# Designing a nanobody against a TT1751-like protein

An isoleucine sits on a helix of our target, a TT1751-like protein from Agaricales, and all three binding loops of the starting nanobody converge on it. Its greasy side chain lies about one turn from a glutamate and a lysine, so the site mixes nonpolar surface with charge.

Target sequence: MHNNAKQASTTPADLSTNPPSPTTTMSKSVTNFTGQLVTFTTSVPYAEVITRLETALHKETSSAKWFPAMRAAKSKEDVEKALHDIIGNDDFIYFLQLPMHWVNFFKPGTGSVIVYVIGNPVIAQTMMVEDIRVAFNIPPRILVVGKENGQGTEIHYHLPSAVYAIDDNPALKTAALILDEKLEAFIRKITAESSM

Starting nanobody: QVQLQESGGGLVQAGGSLRLSCAASAALSSIIMIGWYRQAPGKERAAAAAAFSSGRTYAADSVKGRFTISRDNAKNTVYLQMNSLKPEDTAVYYCAAVGVSSLFKYYWGQGTQVTVSS

Predicted starting complex, target first:
Amino acid sequence: MHNNAKQASTTPADLSTNPPSPTTTMSKSVTNFTGQLVTFTTSVPYAEVITRLETALHKETSSAKWFPAMRAAKSKEDVEKALHDIIGNDDFIYFLQLPMHWVNFFKPGTGSVIVYVIGNPVIAQTMMVEDIRVAFNIPPRILVVGKENGQGTEIHYHLPSAVYAIDDNPALKTAALILDEKLEAFIRKITAESSM
Amino acid sequence: QVQLQESGGGLVQAGGSLRLSCAASAALSSIIMIGWYRQAPGKERAAAAAAFSSGRTYAADSVKGRFTISRDNAKNTVYLQMNSLKPEDTAVYYCAAVGVSSLFKYYWGQGTQVTVSS
Repeated sequence: MHNNAKQASTTPADLSTNPPSPTTTMSKSVTNFTGQLVTFTTSVPYAEVITRLETALHKETSSAKWFPAMRAAKSKEDVEKALHDIIGNDDFIYFLQLPMHWVNFFKPGTGSVIVYVIGNPVIAQTMMVEDIRVAFNIPPRILVVGKENGQGTEIHYHLPSAVYAIDDNPALKTAALILDEKLEAFIRKITAESSM
Repeated sequence: QVQLQESGGGLVQAGGSLRLSCAASAALSSIIMIGWYRQAPGKERAAAAAAFSSGRTYAADSVKGRFTISRDNAKNTVYLQMNSLKPEDTAVYYCAAVGVSSLFKYYWGQGTQVTVSS
């Protein structure tokens, strides 16, 4: 046994004959996967798309109630009730938004830009229990861009099944595919053009 | 509430084919996902194949190219065509569905046995 330490280990019981191995080391790994970017283009003006989106997400009620309800929740039933009280039978709740308008200070004429973070915690937990790494992508991030001269709106998002289910896990993949369906239906609703 | 009734299971030799049916008590337009899960002896239940309201389908890697899922909306029925069957496909096959308006609540059938002899 080697003891290089001149340390004042003064107890006889500290008679380790070998130094312990390091308990942890930093490591890095990289997993490649193919993502899919979905884009919807509509003639509906940016301001109207934002109004529809915030209404459909129940933004006013969600902003007031969601975080306090989650802080108070003590059971899965509490989470489910809180969600239903805010969004009823709808699929998605509002979490937050990231205004990106400041990009125009660097490149004038870029237009209106905002990111919304939306989701459904009941859906989210079904995927997070399969792979916790899903958590960083699981609230879909919805990029909303106003086209130049107010000529409509683009909405972009990463397809959930392409970014959540990168391993072969049938439970995760099928849940992510259900989310694909719900998200597409939601975006179609808020981008729908009026009958002419 | 969706009720699901499976049929079409049975005994088949390796390399053979079977077709499973699942009749739903609700219109398939009210169902966002309907598909087939299987549970082999000593294993957990896992998705084998599923059909989605958009027309997208899923098949697990172990069954890709051999299993095909299809829908008959008029009969509220989904089918699983299983070709090139292997002994490893032996399992109880359950129909499962998730409704359009439910919060990912799964509805399950009673199951049908598929046995593939070598």

Numbering runs sequentially along each chain, with no antibody scheme. The isoleucine is target I178, surrounded by binder I32 and M33 from the CDR1 loop, F52 from CDR2, and V98 and F104 from CDR3. Nearby, target E181 accepts hydrogen bonds from binder S53 and S54 and forms a salt bridge with binder R56.

Every structure and effect on binding here comes from computation, not experiment. Each candidate is compared with the parent sequence, the best design up to that point, and all mutations are in the binder.

1. The S54D + F104K candidate is set against the parent sequence, and its predicted binding is weaker. S54D puts a negative charge where serine bonds to target E181, which may cause repulsion. F104K swaps a ring lying against target I123, A175, I178 and K182 for a flexible, positive chain. No reliable pose emerges to show which matters.

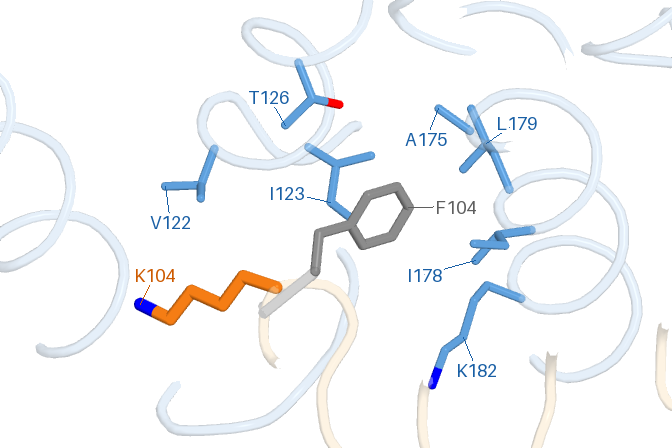
F104K near target I123, I178 and K182, with the old side chain gray, the new one orange and target residues blue. These views use one predicted model apiece and draw its polar contacts as dashes; some don't hold up in repeat predictions, and the text doesn't count them.

2. Following I32D + F104Q, predicted binding is sharply reduced. In the parent, I32 rests against target I178, E181 and K182. Aspartate would bring charge onto a nonpolar surface beside a glutamate, a plausible cost, though the new contacts are unknown and F104Q may contribute.

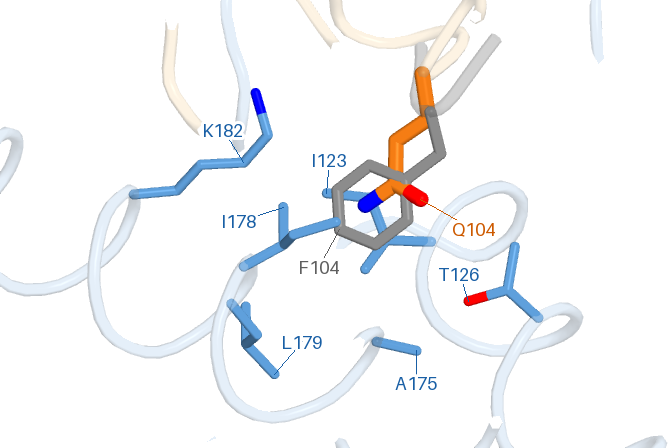
F104Q beside target I123, A175, I178 and K182.

3. The F52W + S53T + Y106F candidate is expected to bind much worse. F52 fits against target L177, I178 and E181, and S53 bonds to that same glutamate, while Y106 in CDR3 only grazes target T174 and I178. The swaps look conservative, but extra bulk may crowd CDR2. The modelled complex is too uncertain to confirm this.

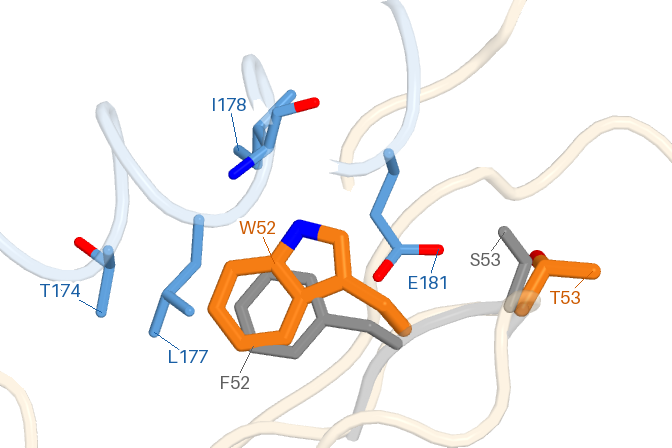
F52W + S53T laid onto the parent's pose, with target L177, I178 and E181.

4. A quick look at S54I + Y106F: it seems to hurt predicted binding badly. Isoleucine lacks the hydroxyl that S54 offers target E181, and Y106F removes another hydroxyl at the interface's edge. Losing a partner for the charged glutamate is the likelier problem, although the nanobody cannot be placed reliably.

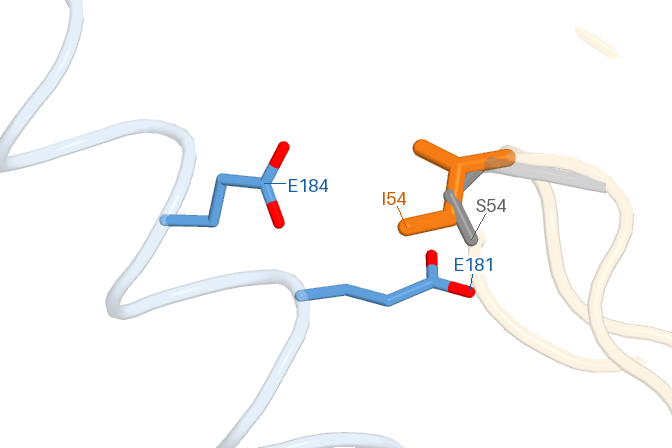
S54I near target E181 and E184.

5. With V98Y + Y106I, computed binding weakens greatly. V98 sits directly on target I178, where a much larger tyrosine may not fit, while Y106I alters a marginal contact. Without a dependable structure, crowding remains an inference.

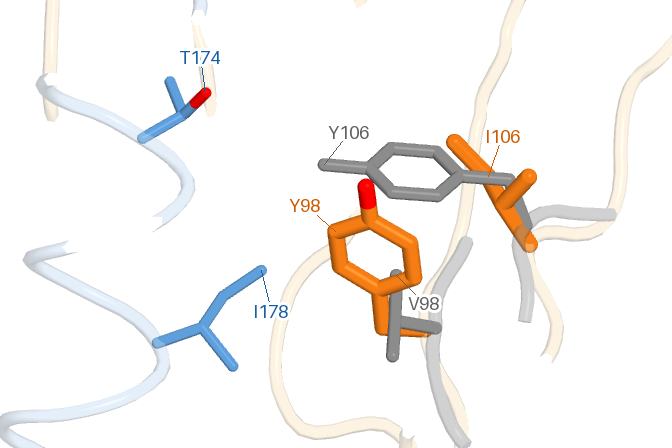
V98Y + Y106I beside target T174 and I178.

6. Set against the parent sequence, M33E + V100F + F104G has far inferior predicted binding. Glutamate replaces a methionine that touches target I178, and glycine removes the ring at 104. V100 bonds to target K182 through its backbone, which a bulky substitute might displace. No clear pose is available to separate these effects.

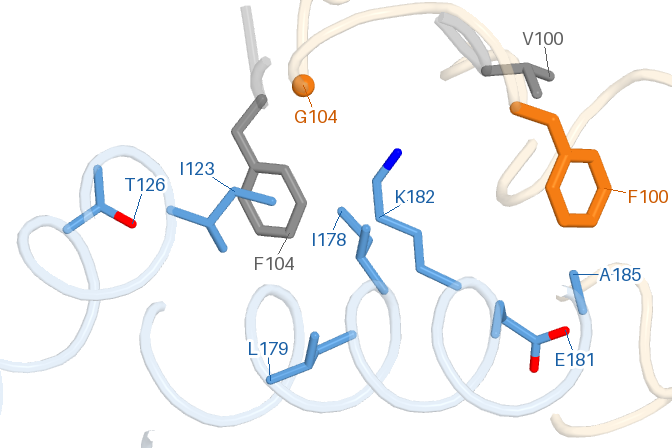
V100F + F104G near target I123, I178, E181 and K182.

7. Following F52R + S101N, modelled binding drops steeply and the docking becomes uncertain. S101 in CDR3 has no consistent target contact to lose, so suspicion falls on position 52. Arginine is probably a poor substitute for a nonpolar ring lying across target L177 and I178, even with a glutamate nearby.

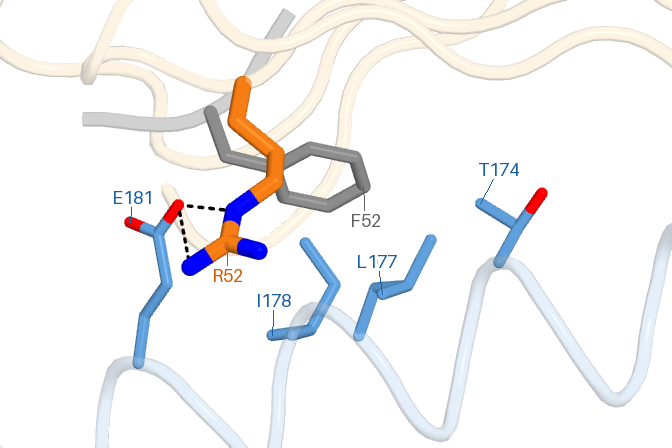
F52R beside target L177, I178 and E181.

8. The R56P + S102R candidate is predicted to bind far worse. Proline cannot keep the salt bridges from R56 to target E181 and E184, and it constrains the CDR2 backbone. In CDR3, S102 only brushes target K182, and arginine would share that lysine's charge. Either could hurt, but where the new side chains settle is unclear.

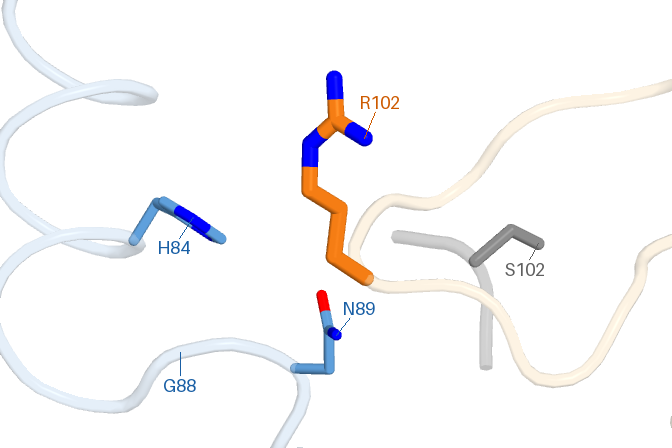
S102R laid onto the parent's pose, with target H84, G88 and N89.

9. A quick look at M33F + F104S: the prediction is a large loss of binding. Both original residues touch target I178. One flexible chain becomes a rigid ring, and one ring becomes a small polar group. Reshaping both may spoil the fit, though there is no trustworthy pose to check.

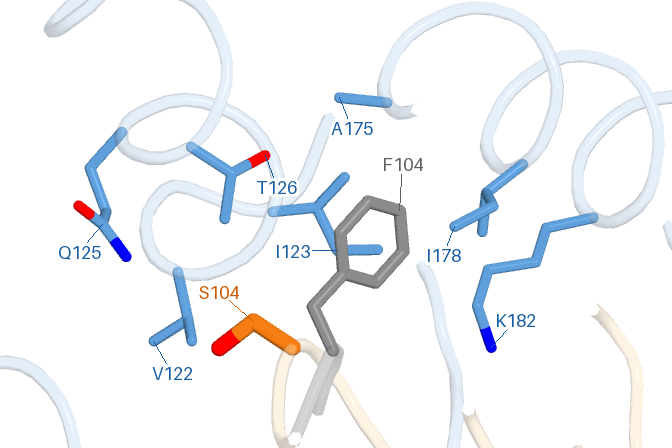
F104S near target I123, Q125, I178 and K182.

10. With F52I + V100D + F104Y, expected binding weakens severely. Isoleucine keeps position 52 nonpolar but lacks the flat face presented to target L177 and I178, so shape may matter there. CDR3 also gains a charge and a hydroxyl near target K182, and the resulting contacts are unresolved.

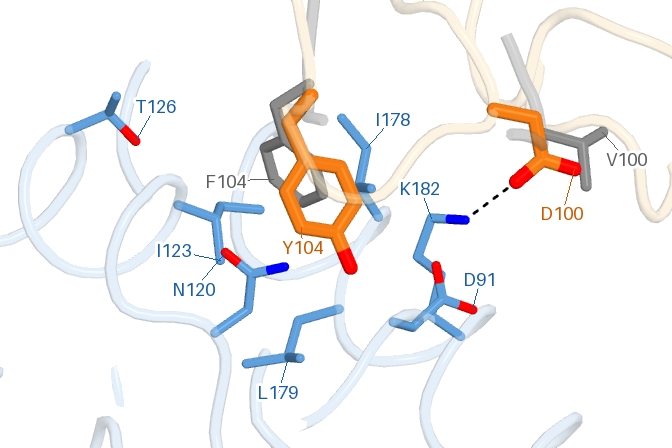
V100D + F104Y near target I123, I178 and K182.

11. The F52R + Y58L candidate is compared with the parent sequence, and its computed binding is much poorer. Y58 in CDR2 lies along target P170, K173, T174 and L177, next to the patch covered by binder F52. Removing both rings probably strips much of this loop's packing, and no convincing arrangement replaces it.

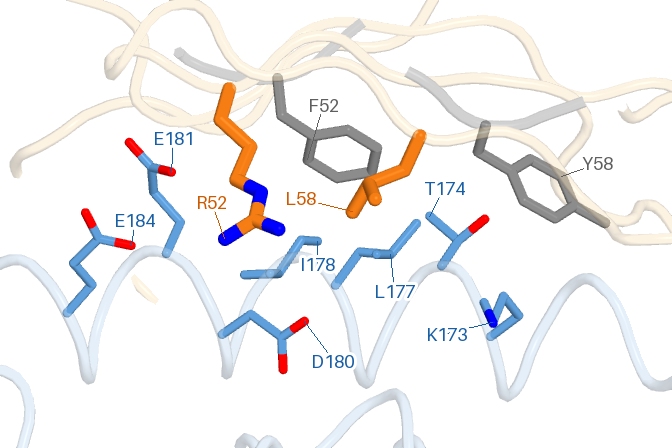
F52R + Y58L along target K173, T174, L177, I178 and E181.

12. Following S53N + R56G, predicted binding is reduced. N53 only skims target E181, where serine makes a hydrogen bond. G56 gives up the salt bridges to target E181 and E184 and gains no lasting contact. Together, these losses suggest that the acidic patch rewards well-placed donors and positive charge.

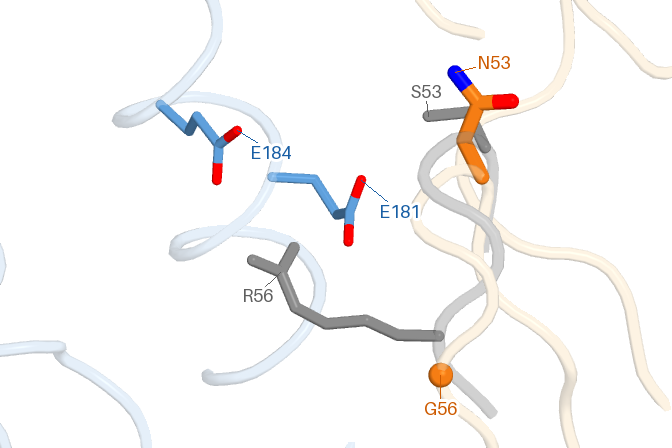
S53N + R56G beside target E181 and E184.

13. The F52E + S102G + F104G candidate is expected to bind much worse. Glutamate at 52 would trade packing on target L177 and I178 for a like charge near target E181. The glycines may also loosen CDR3. Both explanations are tentative, since the binding geometry is uncertain.

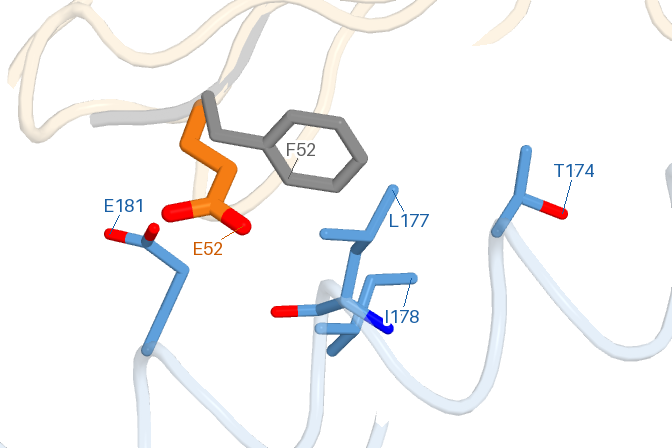
F52E laid onto the parent's pose, with target L177, I178 and E181.

14. A quick look at R56K + Y58D: it seems to hurt modelled binding. D58 forms a salt bridge with target K173 and still touches L177, but loses the tyrosine's contacts with target P170 and T174. K56 stays positive yet hardly reaches target E181. The new salt bridge apparently does not repay the lost packing and arginine pairings.

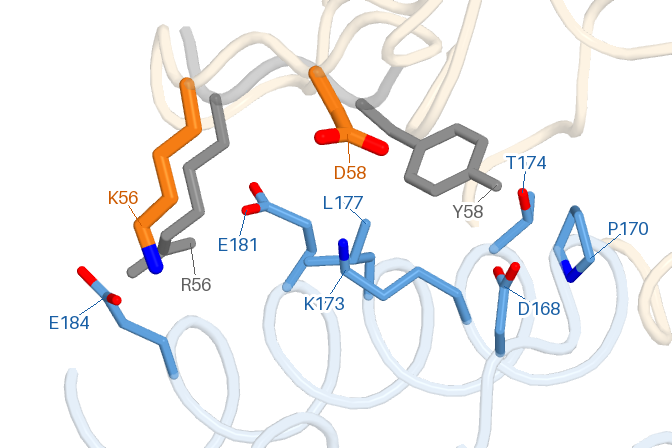
R56K + Y58D near target K173, L177, E181 and E184.

15. With I32V + F52E + F104G, predicted binding weakens drastically. All three original side chains contact target I178. Shortening one, charging another and removing the third plausibly dismantles much of the cover around it, though the model offers no firm placement.

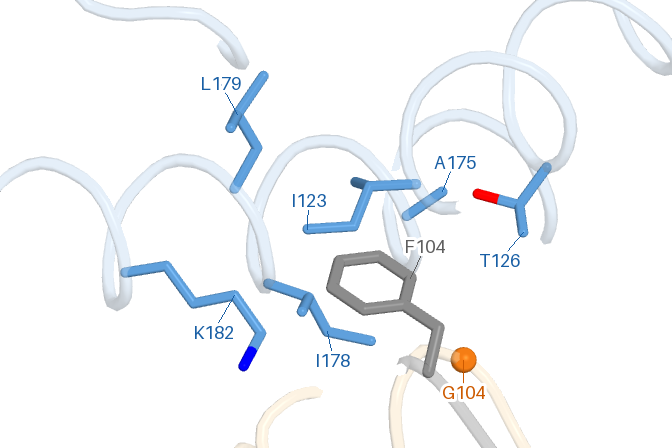
F104G beside target I123, A175, I178 and K182.

16. The F104N + Y106L candidate is set against the parent sequence, and its predicted binding is superior. N104 gives up packing on target A175 and I178, but still touches I123 and now hydrogen bonds to K182. L106 has no consistent contact, where tyrosine has only a glancing one. A short amide may suit the lysine's polar tip, though neither mutation is tested alone. Both carry forward into the new parent sequence.

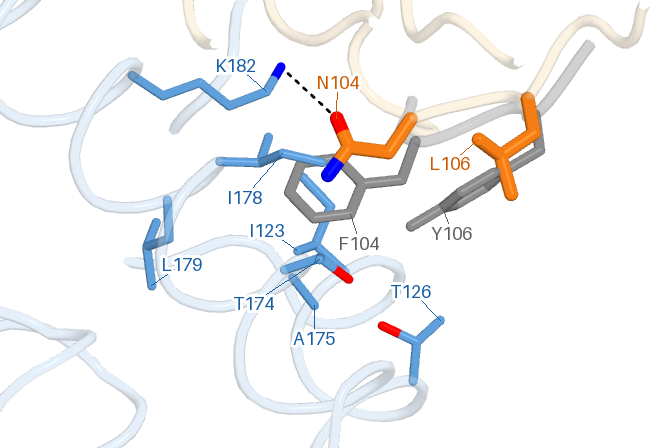
F104N + Y106L near target I123, T174, I178 and K182.

17. Following I31F + M33Y + K105H, computed binding is enhanced. Y33 lies against target T174 and I178, as M33 does in the current parent, while positions 31 in CDR1 and 105 in CDR3 lack stable contacts before and after. The nanobody shifts: its framework residue Y37 now rests on target P170 and hydrogen bonds to the backbone of P170 and T174. Target E181 loses its contact with binder I32 and its bonds to binder S53 and the S54 backbone. The gain may come from this new seating, and all three mutations join the parent sequence.

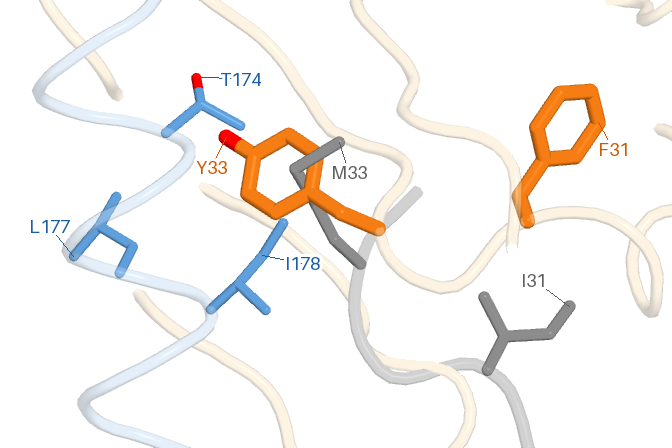
I31F + M33Y with target T174, L177 and I178.

18. The Y33L + F52Y + S54G candidate is predicted to bind far worse than the updated parent. Leucine removes a ring from target T174 and I178, tyrosine adds a hydroxyl near target L177 and I178, and glycine removes a side-chain bond to target E181. Any of these could be costly, and no reliable pose distinguishes them. The parent sequence stays.

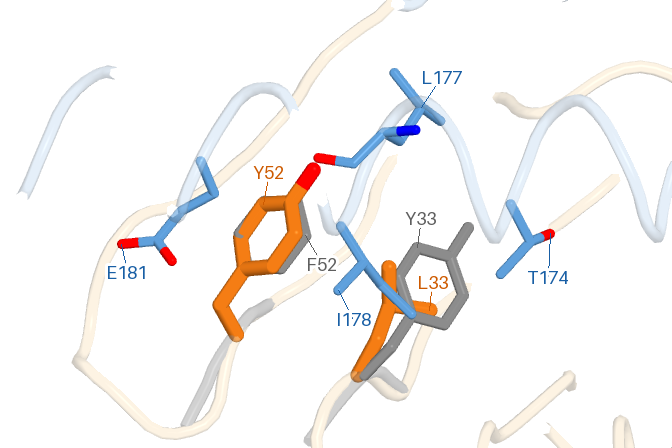
Y33L + F52Y laid onto the parent's pose, with target T174, L177, I178 and E181.

The best design is candidate 17, which carries I31F + M33Y + F104N + K105H + Y106L and is predicted to bind far better than the start.

Final sequence: QVQLQESGGGLVQAGGSLRLSCAASAALSSFIYIGWYRQAPGKERAAAAAAFSSGRTYAADSVKGRFTISRDNAKNTVYLQMNSLKPEDTAVYYCAAVGVSSLNHLYWGQGTQVTVSS

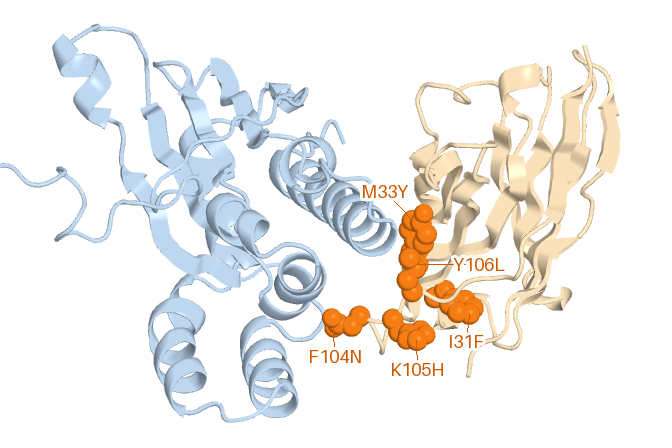
The whole final complex, with the target pale blue, the binder pale orange and side chains that differ from the start as orange spheres.

The final interface is modelled with moderate confidence, and some contacts differ from those in candidate 16. Binder N104 now hydrogen bonds to target Q125, and binder L106 rests on target P170 and T174. The framework also takes part beyond Y37, with E44, A47 and W108 touching target D168, K173 and P170, respectively.

So what does this target want? The predictions favor a fitted, largely nonpolar cover over target L177 and I178, supplied by binder I32, Y33, F52, Y58 and V98. Phenylalanine is the safest choice at 52: every candidate that replaces it fares far worse, even with another aromatic, though always alongside other mutations. At target E181, the favored partners are a small hydrogen bond donor at binder 54 and arginine at 56. Around target P170 and T174, they are binder Y37 for hydrogen bonding and L106 and W108 for packing.

Binder position 104 need not be aromatic, but polarity alone is no recipe, since asparagine paired with L106 is the only replacement found in an improved candidate. The predictions argue against acidic residues at binder 32, 33, 52 or 54, extra bulk at 98, and giving up R56 or Y58, with each warning drawn from mutations made in combination.